User: The target is a PadR transcription regulator N-terminal domain-containing protein.

Target sequence: MISADAIRGYIDLIVLSLLKRQPSYAYDLAKTITEVSDGEYTIKQTTLYTALKRLESAGLAASYAGVSDSGKSRTYYRLTSEGTAHLAAKVSEWEDTKTLIDRFAKGAH

Starting nanobody, numbered sequentially: EVQLVESGGGLVQAGGSLRLSCAASGFTLSKYLNTWYRQAPGKEREWVAAITSHGNTFYADSVKGRFTISRDNSKNTVYLQMNSLKPEDTAVYYCNVVDIRDIPNLPKYWGQGTQVTVSS

Here is the predicted structure of the unmutated complex.
Amino acid sequence: MISADAIRGYIDLIVLSLLKRQPSYAYDLAKTITEVSDGEYTIKQTTLYTALKRLESAGLAASYAGVSDSGKSRTYYRLTSEGTAHLAAKVSEWEDTKTLIDRFAKGAH
Amino acid sequence: EVQLVESGGGLVQAGGSLRLSCAASGFTLSKYLNTWYRQAPGKEREWVAAITSHGNTFYADSVKGRFTISRDNSKNTVYLQMNSLKPEDTAVYYCNVVDIRDIPNLPKYWGQGTQVTVSS
């Protein structure tokens, strides 16, 4: 089980990573987050919308109008080139952090 | 005090080259995502290039293959080498530093900009 506080600092990394896979709209992103986490994390729609607007304001994602497979009009988001650079930097920082924490968590003094 | 100072801009003919520098003081550039932006008159500021703390580089499609971002950590300076310049590259160029640890509250430090003018 993953606490909401533990994941809050990583929501932008998670959303950017999914937009790197493909452009998506909010409902589909929320569904994908639940699926990728094997049901251990379900993001609230308001939290996801707030993150998408923040990423768009920062220039890391861009929105456009589209139509979903069900025929509904949706706001799609795609990763920008700046967003790709930001994601790569965030992933590298996470990997360094994980490596550091693992050294202590393994019981090495 | 934290400062970013861009330099190296100027007037150049199309097809020419310029190297921009962004010197930082008061902090270590290599701990952050280092970026270049540009703004032409009457247009919104446009992202150009970035270099990560690990040295990975990224470019806007409009400049790929012509521009190269690099960093000299000993001089605490990031560079933008601009080759095969076109009139469309005319803009004020800004460097920027982004702390990526908390995207919602990302601190951004901007320089004052350096003018690049490409004549046909």

All structures and outcomes here are computed, not measured.

What is the expected effect of F58I with K108E on binding?

Model: They are expected to diminish it. The binder's Phe58, in CDR2, packs against the target's helical Thr84, Ala85 and Ala88, while Lys108 in CDR3 has no steady contact. The mutant finds no reliable pose. Isoleucine's branching near the backbone may fit poorly, but the charge reversal could also matter.

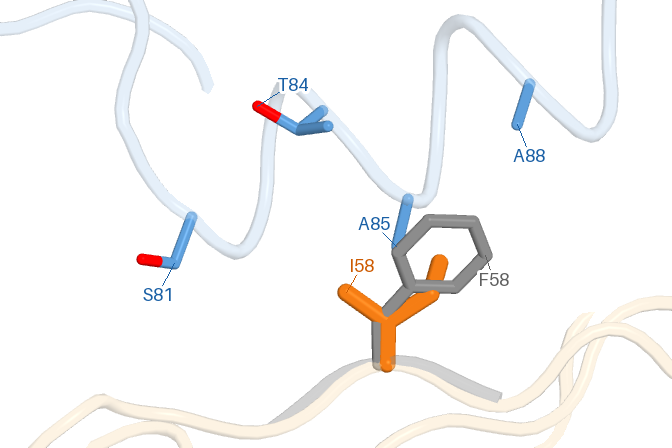
F58I overlaid on the earlier pose near Thr84, Ala85 and Ala88, with the old side chain gray, the new orange and target residues blue. Each close-up shows one of several predicted models, with close polar atoms joined by dashes; the description keeps to bonds found in a majority of the models.

User: Is L33G with Y59N and I100F predicted to be beneficial, detrimental or neutral?

Model: Strongly detrimental, with no convincing complex. In the incumbent, CDR1's Leu33 rests on the target's His86, and CDR2's Tyr59 grazes target Ser81. CDR3's Ile100 packs against target Ala89, Lys90 and Glu93, its backbone hydrogen-bonding to Lys90. Glycine may leave a cavity, and phenylalanine may crowd the helix.

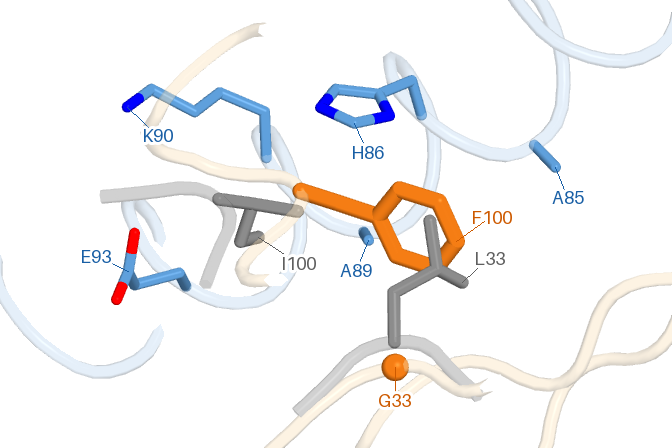
I100F and L33G overlaid on the earlier pose near His86, Ala89 and Lys90.

User: Does L33K with V98F push predicted affinity up or down?

Model: Far down. The binder's Leu33 and CDR3 Val98 both lean on the target's His86, and the mutant has no dependable placement. A charge and a bulky ring probably suit this snug contact poorly.

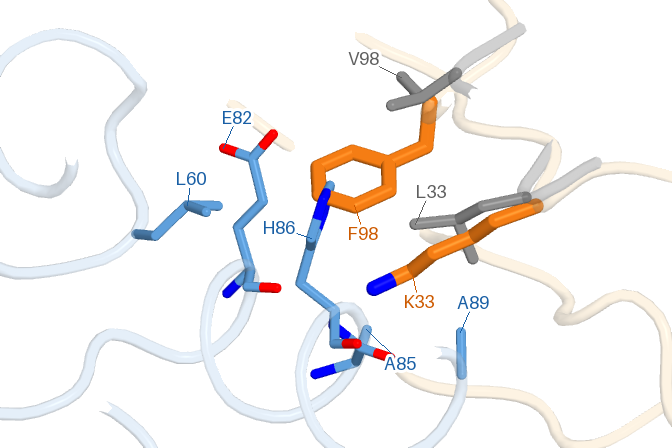
L33K and V98F overlaid on the earlier pose near Ala85, His86 and Ala89.

User: What is the net modelled effect of L33E with R101K?

Model: A large loss, leaving no credible pose. Glutamate puts charge where Leu33 meets the target's His86. CDR3's Arg101 forms a salt bridge with target Glu93, and lysine keeps its charge, so I suspect position 33 more.

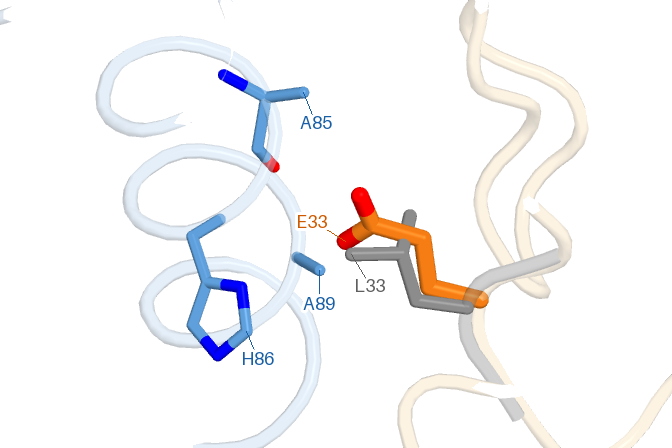
L33E overlaid on the earlier pose near Ala85, His86 and Ala89.

User: Up, down or flat: how does L33I with V98I affect predicted binding?

Model: Sharply down. Both side chains that meet the target's His86 remain hydrophobic, yet no trustworthy pose emerges. Exact shape may matter here, since one mutation moves a branch and the other adds a carbon.

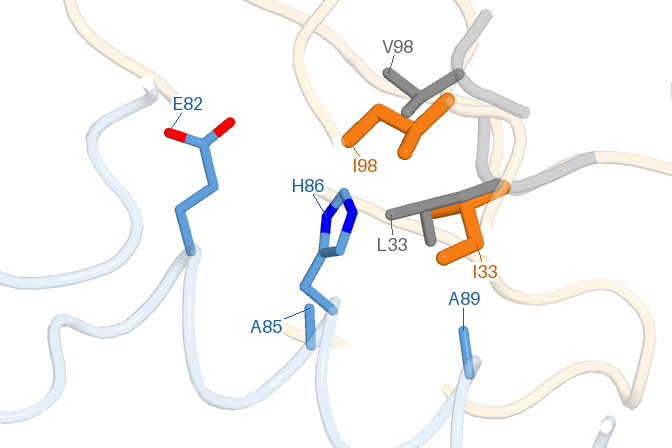
L33I and V98I overlaid on the earlier pose near Ala85, His86 and Ala89.

User: Tell me if L33N with I100L compromises modelled binding.

Model: Yes, severely, and the complex becomes uncertain. Asparagine offers the target's His86 a polar amide in place of leucine, while I100L reshapes the side chain against target Ala89, Lys90 and Glu93. Either could be responsible.

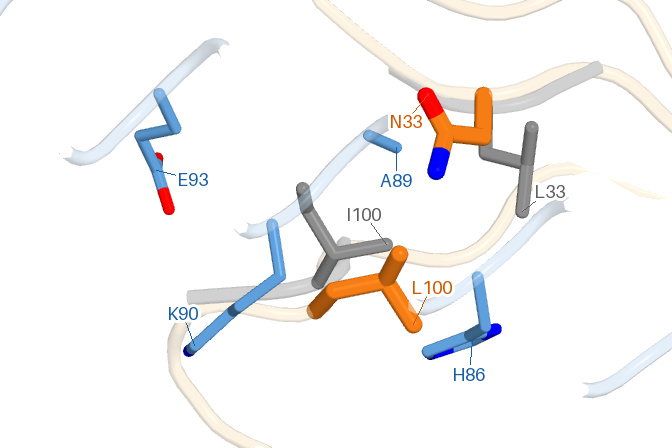
I100L and L33N overlaid on the earlier pose near His86, Ala89 and Lys90.

User: What should I expect from H54R, F58Y and Y59N together?

Model: Little change in predicted binding. CDR2's His54 touches the target's Ser92 and hydrogen-bonds to Asp96; arginine hydrogen-bonds to Ser92 and forms salt bridges with target Glu95 and Asp96. Tyr58 keeps phenylalanine's contacts, and Asn59 still brushes target Ser81. However, the binder's Thr52 leaves target Ala89 and its Ile103 leaves target Leu60, perhaps offsetting the new bridges. The starting design remains the incumbent.

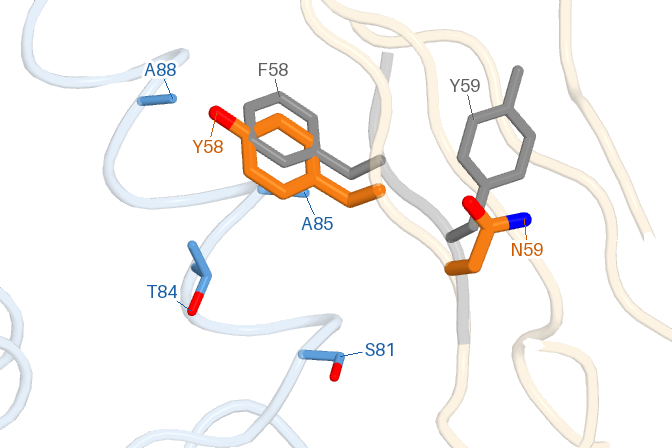
F58Y and Y59N near Ser81, Thr84, Ala85 and Ala88.

User: Which label fits the prediction for L33E, P104N and L106D: beneficial, detrimental or neutral?

Model: Detrimental, by a wide margin, with no settled pose. Besides placing charge at position 33, this design alters CDR3's Pro104, which rests on the target's Arg54, and Leu106, which skims target His86. Losing nonpolar surface is a plausible cause.

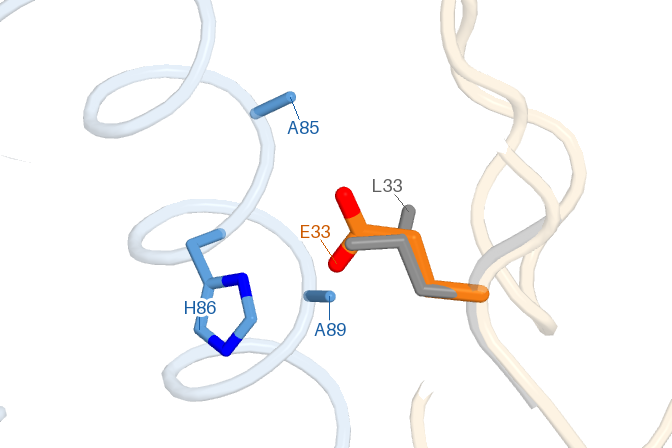
L33E overlaid on the earlier pose near Ala85, His86 and Ala89.

User: Which way does T52I with F58V move computed affinity?

Model: Down. CDR2's Ile52 keeps threonine's contact with the target's Ala89, but Val58 reaches only target Ala88, giving up Thr84 and Ala85. The binder also loses Leu33's packing on target His86 and Tyr37's hydrogen bond to target Glu82. New contacts, including a salt bridge from binder Arg45 to Glu82, apparently cannot compensate.

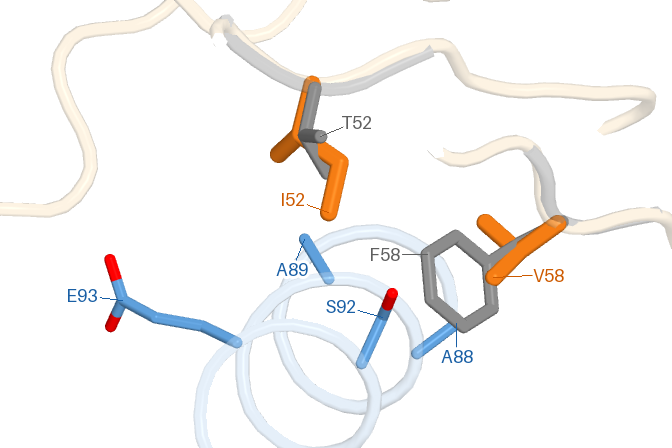
F58V and T52I near Ala88, Ala89 and Ser92, with the old binder overlaid on the new pose.

User: What is the net predicted effect of F58L with I100T?

Model: A large gain, making this the incumbent. The pose shifts, and Leu58 covers the target's Ala88, Ala89 and Ser92, further along the helix than phenylalanine did. Thr100 now packs on target His86 and keeps the backbone bond to Lys90.

In the binder's framework, Glu44 gains a salt bridge with target Arg78, while Tyr37 and the Arg45 backbone engage target Ser81. The Leu33–His86, Tyr37–Glu82 hydrogen-bond and Trp47–Ser81 interactions go. The new seating may explain the gain, but neither mutation is isolated.

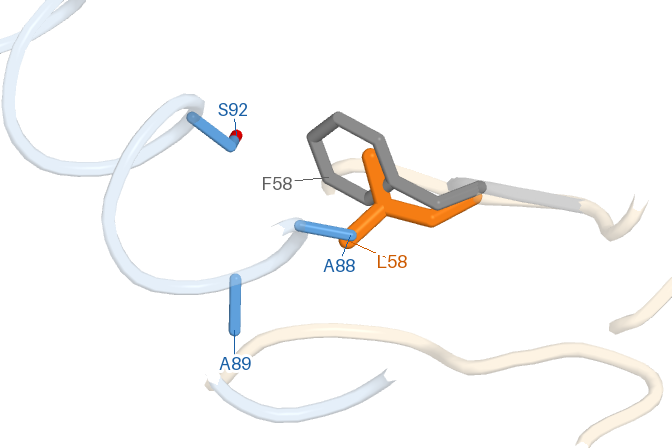
F58L near Ala88, Ala89 and Ser92, with the old binder overlaid on the new pose.

User: Is predicted binding up, down or flat with T100I, D102N and L106R?

Model: Up, and this becomes the incumbent. Ile100 keeps threonine's contacts and adds packing on the target's Lys90, which may help. CDR3 position 102 has no steady partner before or after. Arg106 gives up leucine's contacts with target Ala58 and Leu60, while binder Pro104 loses target Arg54 and binder Lys108 loses a hydrogen bond to Ala58's backbone. The contacts therefore explain the gain only partly.

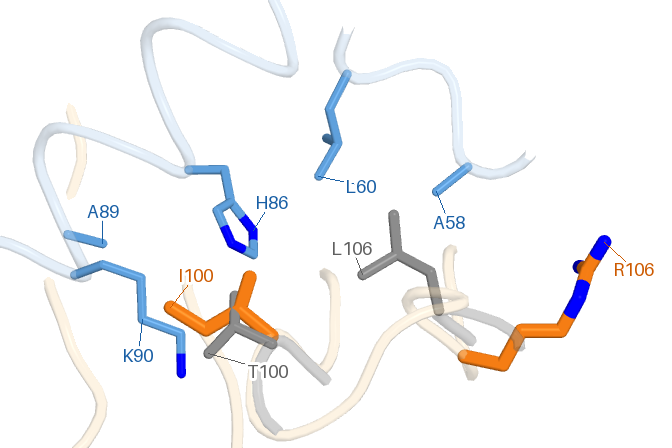
T100I and L106R near Ala58, Leu60, His86 and Lys90.

User: Is K31N with P104S expected to compromise binding?

Model: No, predicted binding stays about level, and the incumbent stands. CDR1 position 31 has no lasting contact with either side chain. Pro104 only grazes the target's Ala58, and serine only grazes target Arg54.

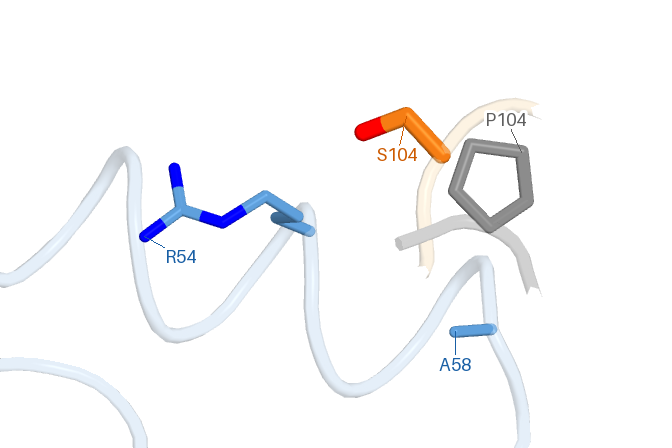
P104S near Arg54 and Ala58.

User: What is the expected effect of T57L with P104S?

Model: Essentially none, so neither is kept. CDR2 position 57 makes no steady contact as threonine or leucine, and Ser104 again trades a faint touch on the target's Ala58 for one on Arg54.

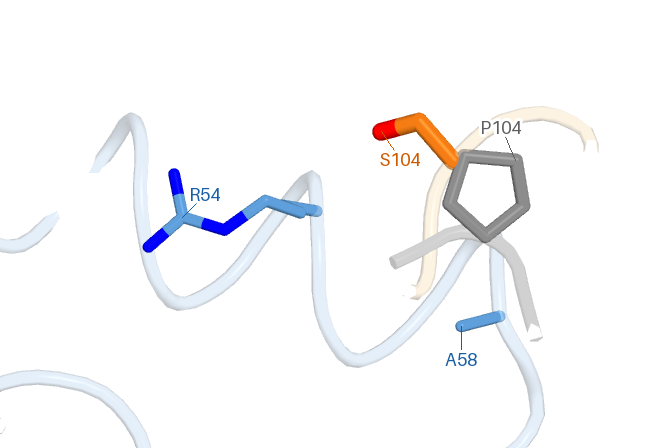
P104S near Arg54 and Ala58.

User: How would you label the prediction for P104F with N105L?

Model: Detrimental. Phe104 reaches more than proline did, packing on the target's Arg54, Ser57 and Ala58, but leucine cannot make CDR3 Asn105's hydrogen bond to target His86. Binder Ile100 gains target Ala89 yet loses its backbone bond to Lys90, and binder Lys108 loses a salt bridge to target Glu82. The polar losses seem to outweigh the added packing.

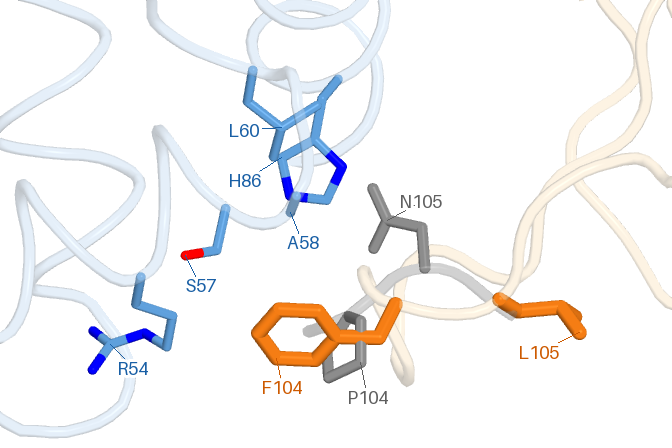
P104F and N105L near Arg54, Ser57, Ala58 and His86.

User: Do L33K, T52V and I100R push modelled affinity up or down?

Model: Steeply down, with no reliable pose. Leu33 now packs on the target's Ala89, which Thr52 brushes, and Ile100 lies against target His86 and Lys90. Two long, positive side chains probably fit badly here, especially beside a lysine.

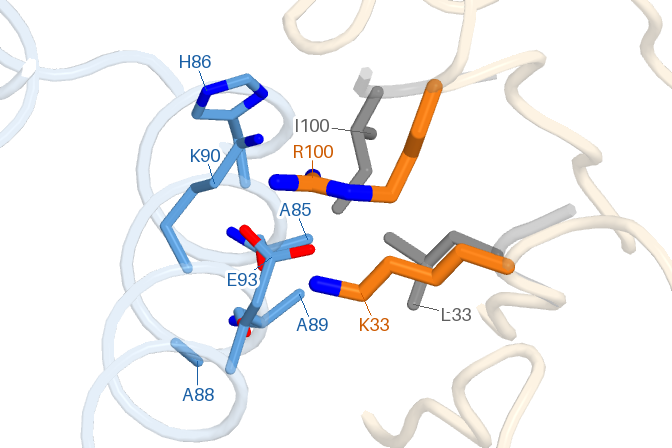
L33K and I100R overlaid on the earlier pose near His86, Ala89 and Lys90.

User: What is the net predicted effect of P104S with K108N?

Model: No appreciable effect, so the incumbent stays. Ser104 again skims the target's Arg54 instead of Ala58. Asn108 loses lysine's salt bridge to target Glu82, suggesting that this bridge contributes little.

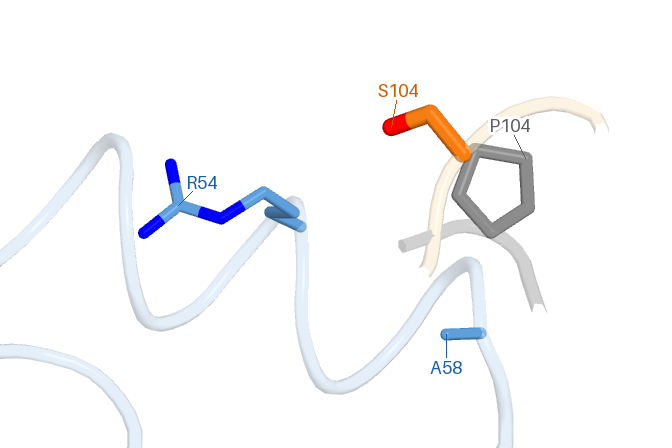
P104S near Arg54 and Ala58.

User: Which design is best overall?

Model: The one carrying F58L, D102N and L106R, with Ile100 restored. It is predicted to bind far better than the start, through a confidently modelled interface.

Final sequence: EVQLVESGGGLVQAGGSLRLSCAASGFTLSKYLNTWYRQAPGKEREWVAAITSHGNTLYADSVKGRFTISRDNSKNTVYLQMNSLKPEDTAVYYCNVVDIRNIPNRPKYWGQGTQVTVSS

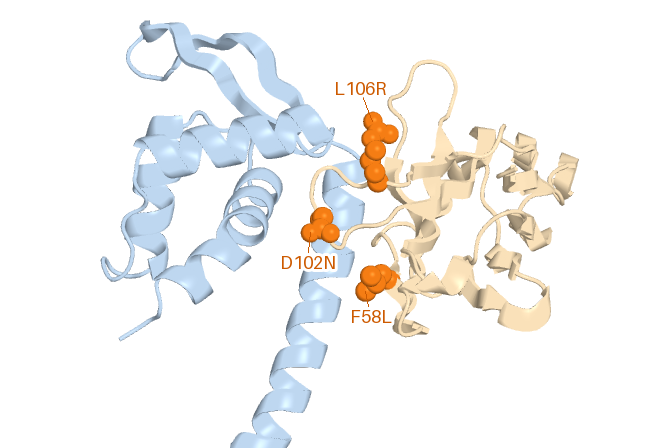
The final complex, with the target pale blue, the binder pale orange and side chains differing from the start as orange spheres.

User: What does this target want from a binder?

Model: The predictions favor aliphatic side chains along the target's helix from Ser81 to Asp96: Leu58 over Ala88, Ala89 and Ser92, Leu33 on Ala89, and Ile100 against His86 and Lys90. The binder's framework aromatics Tyr37, Trp47 and Trp110 cover the helix's start, while its Ile103 reaches target Arg54 and Leu60.

Polar contacts surround this packing: binder Asn105 to target His86, Asn56 to Ser92 and Asp96, Glu44 to Arg78, and the Ile100 backbone to Lys90. Binder positions 31, 57 and 108 tolerate some change, and 104 accepts serine.

The predictions disfavor replacing Leu33, enlarging Val98, putting isoleucine or valine at 58, placing a ring or charge at 100, and exchanging Asn105's hydrogen bond for nonpolar bulk. Each of those mutations comes with others, so the individual lessons remain inferences.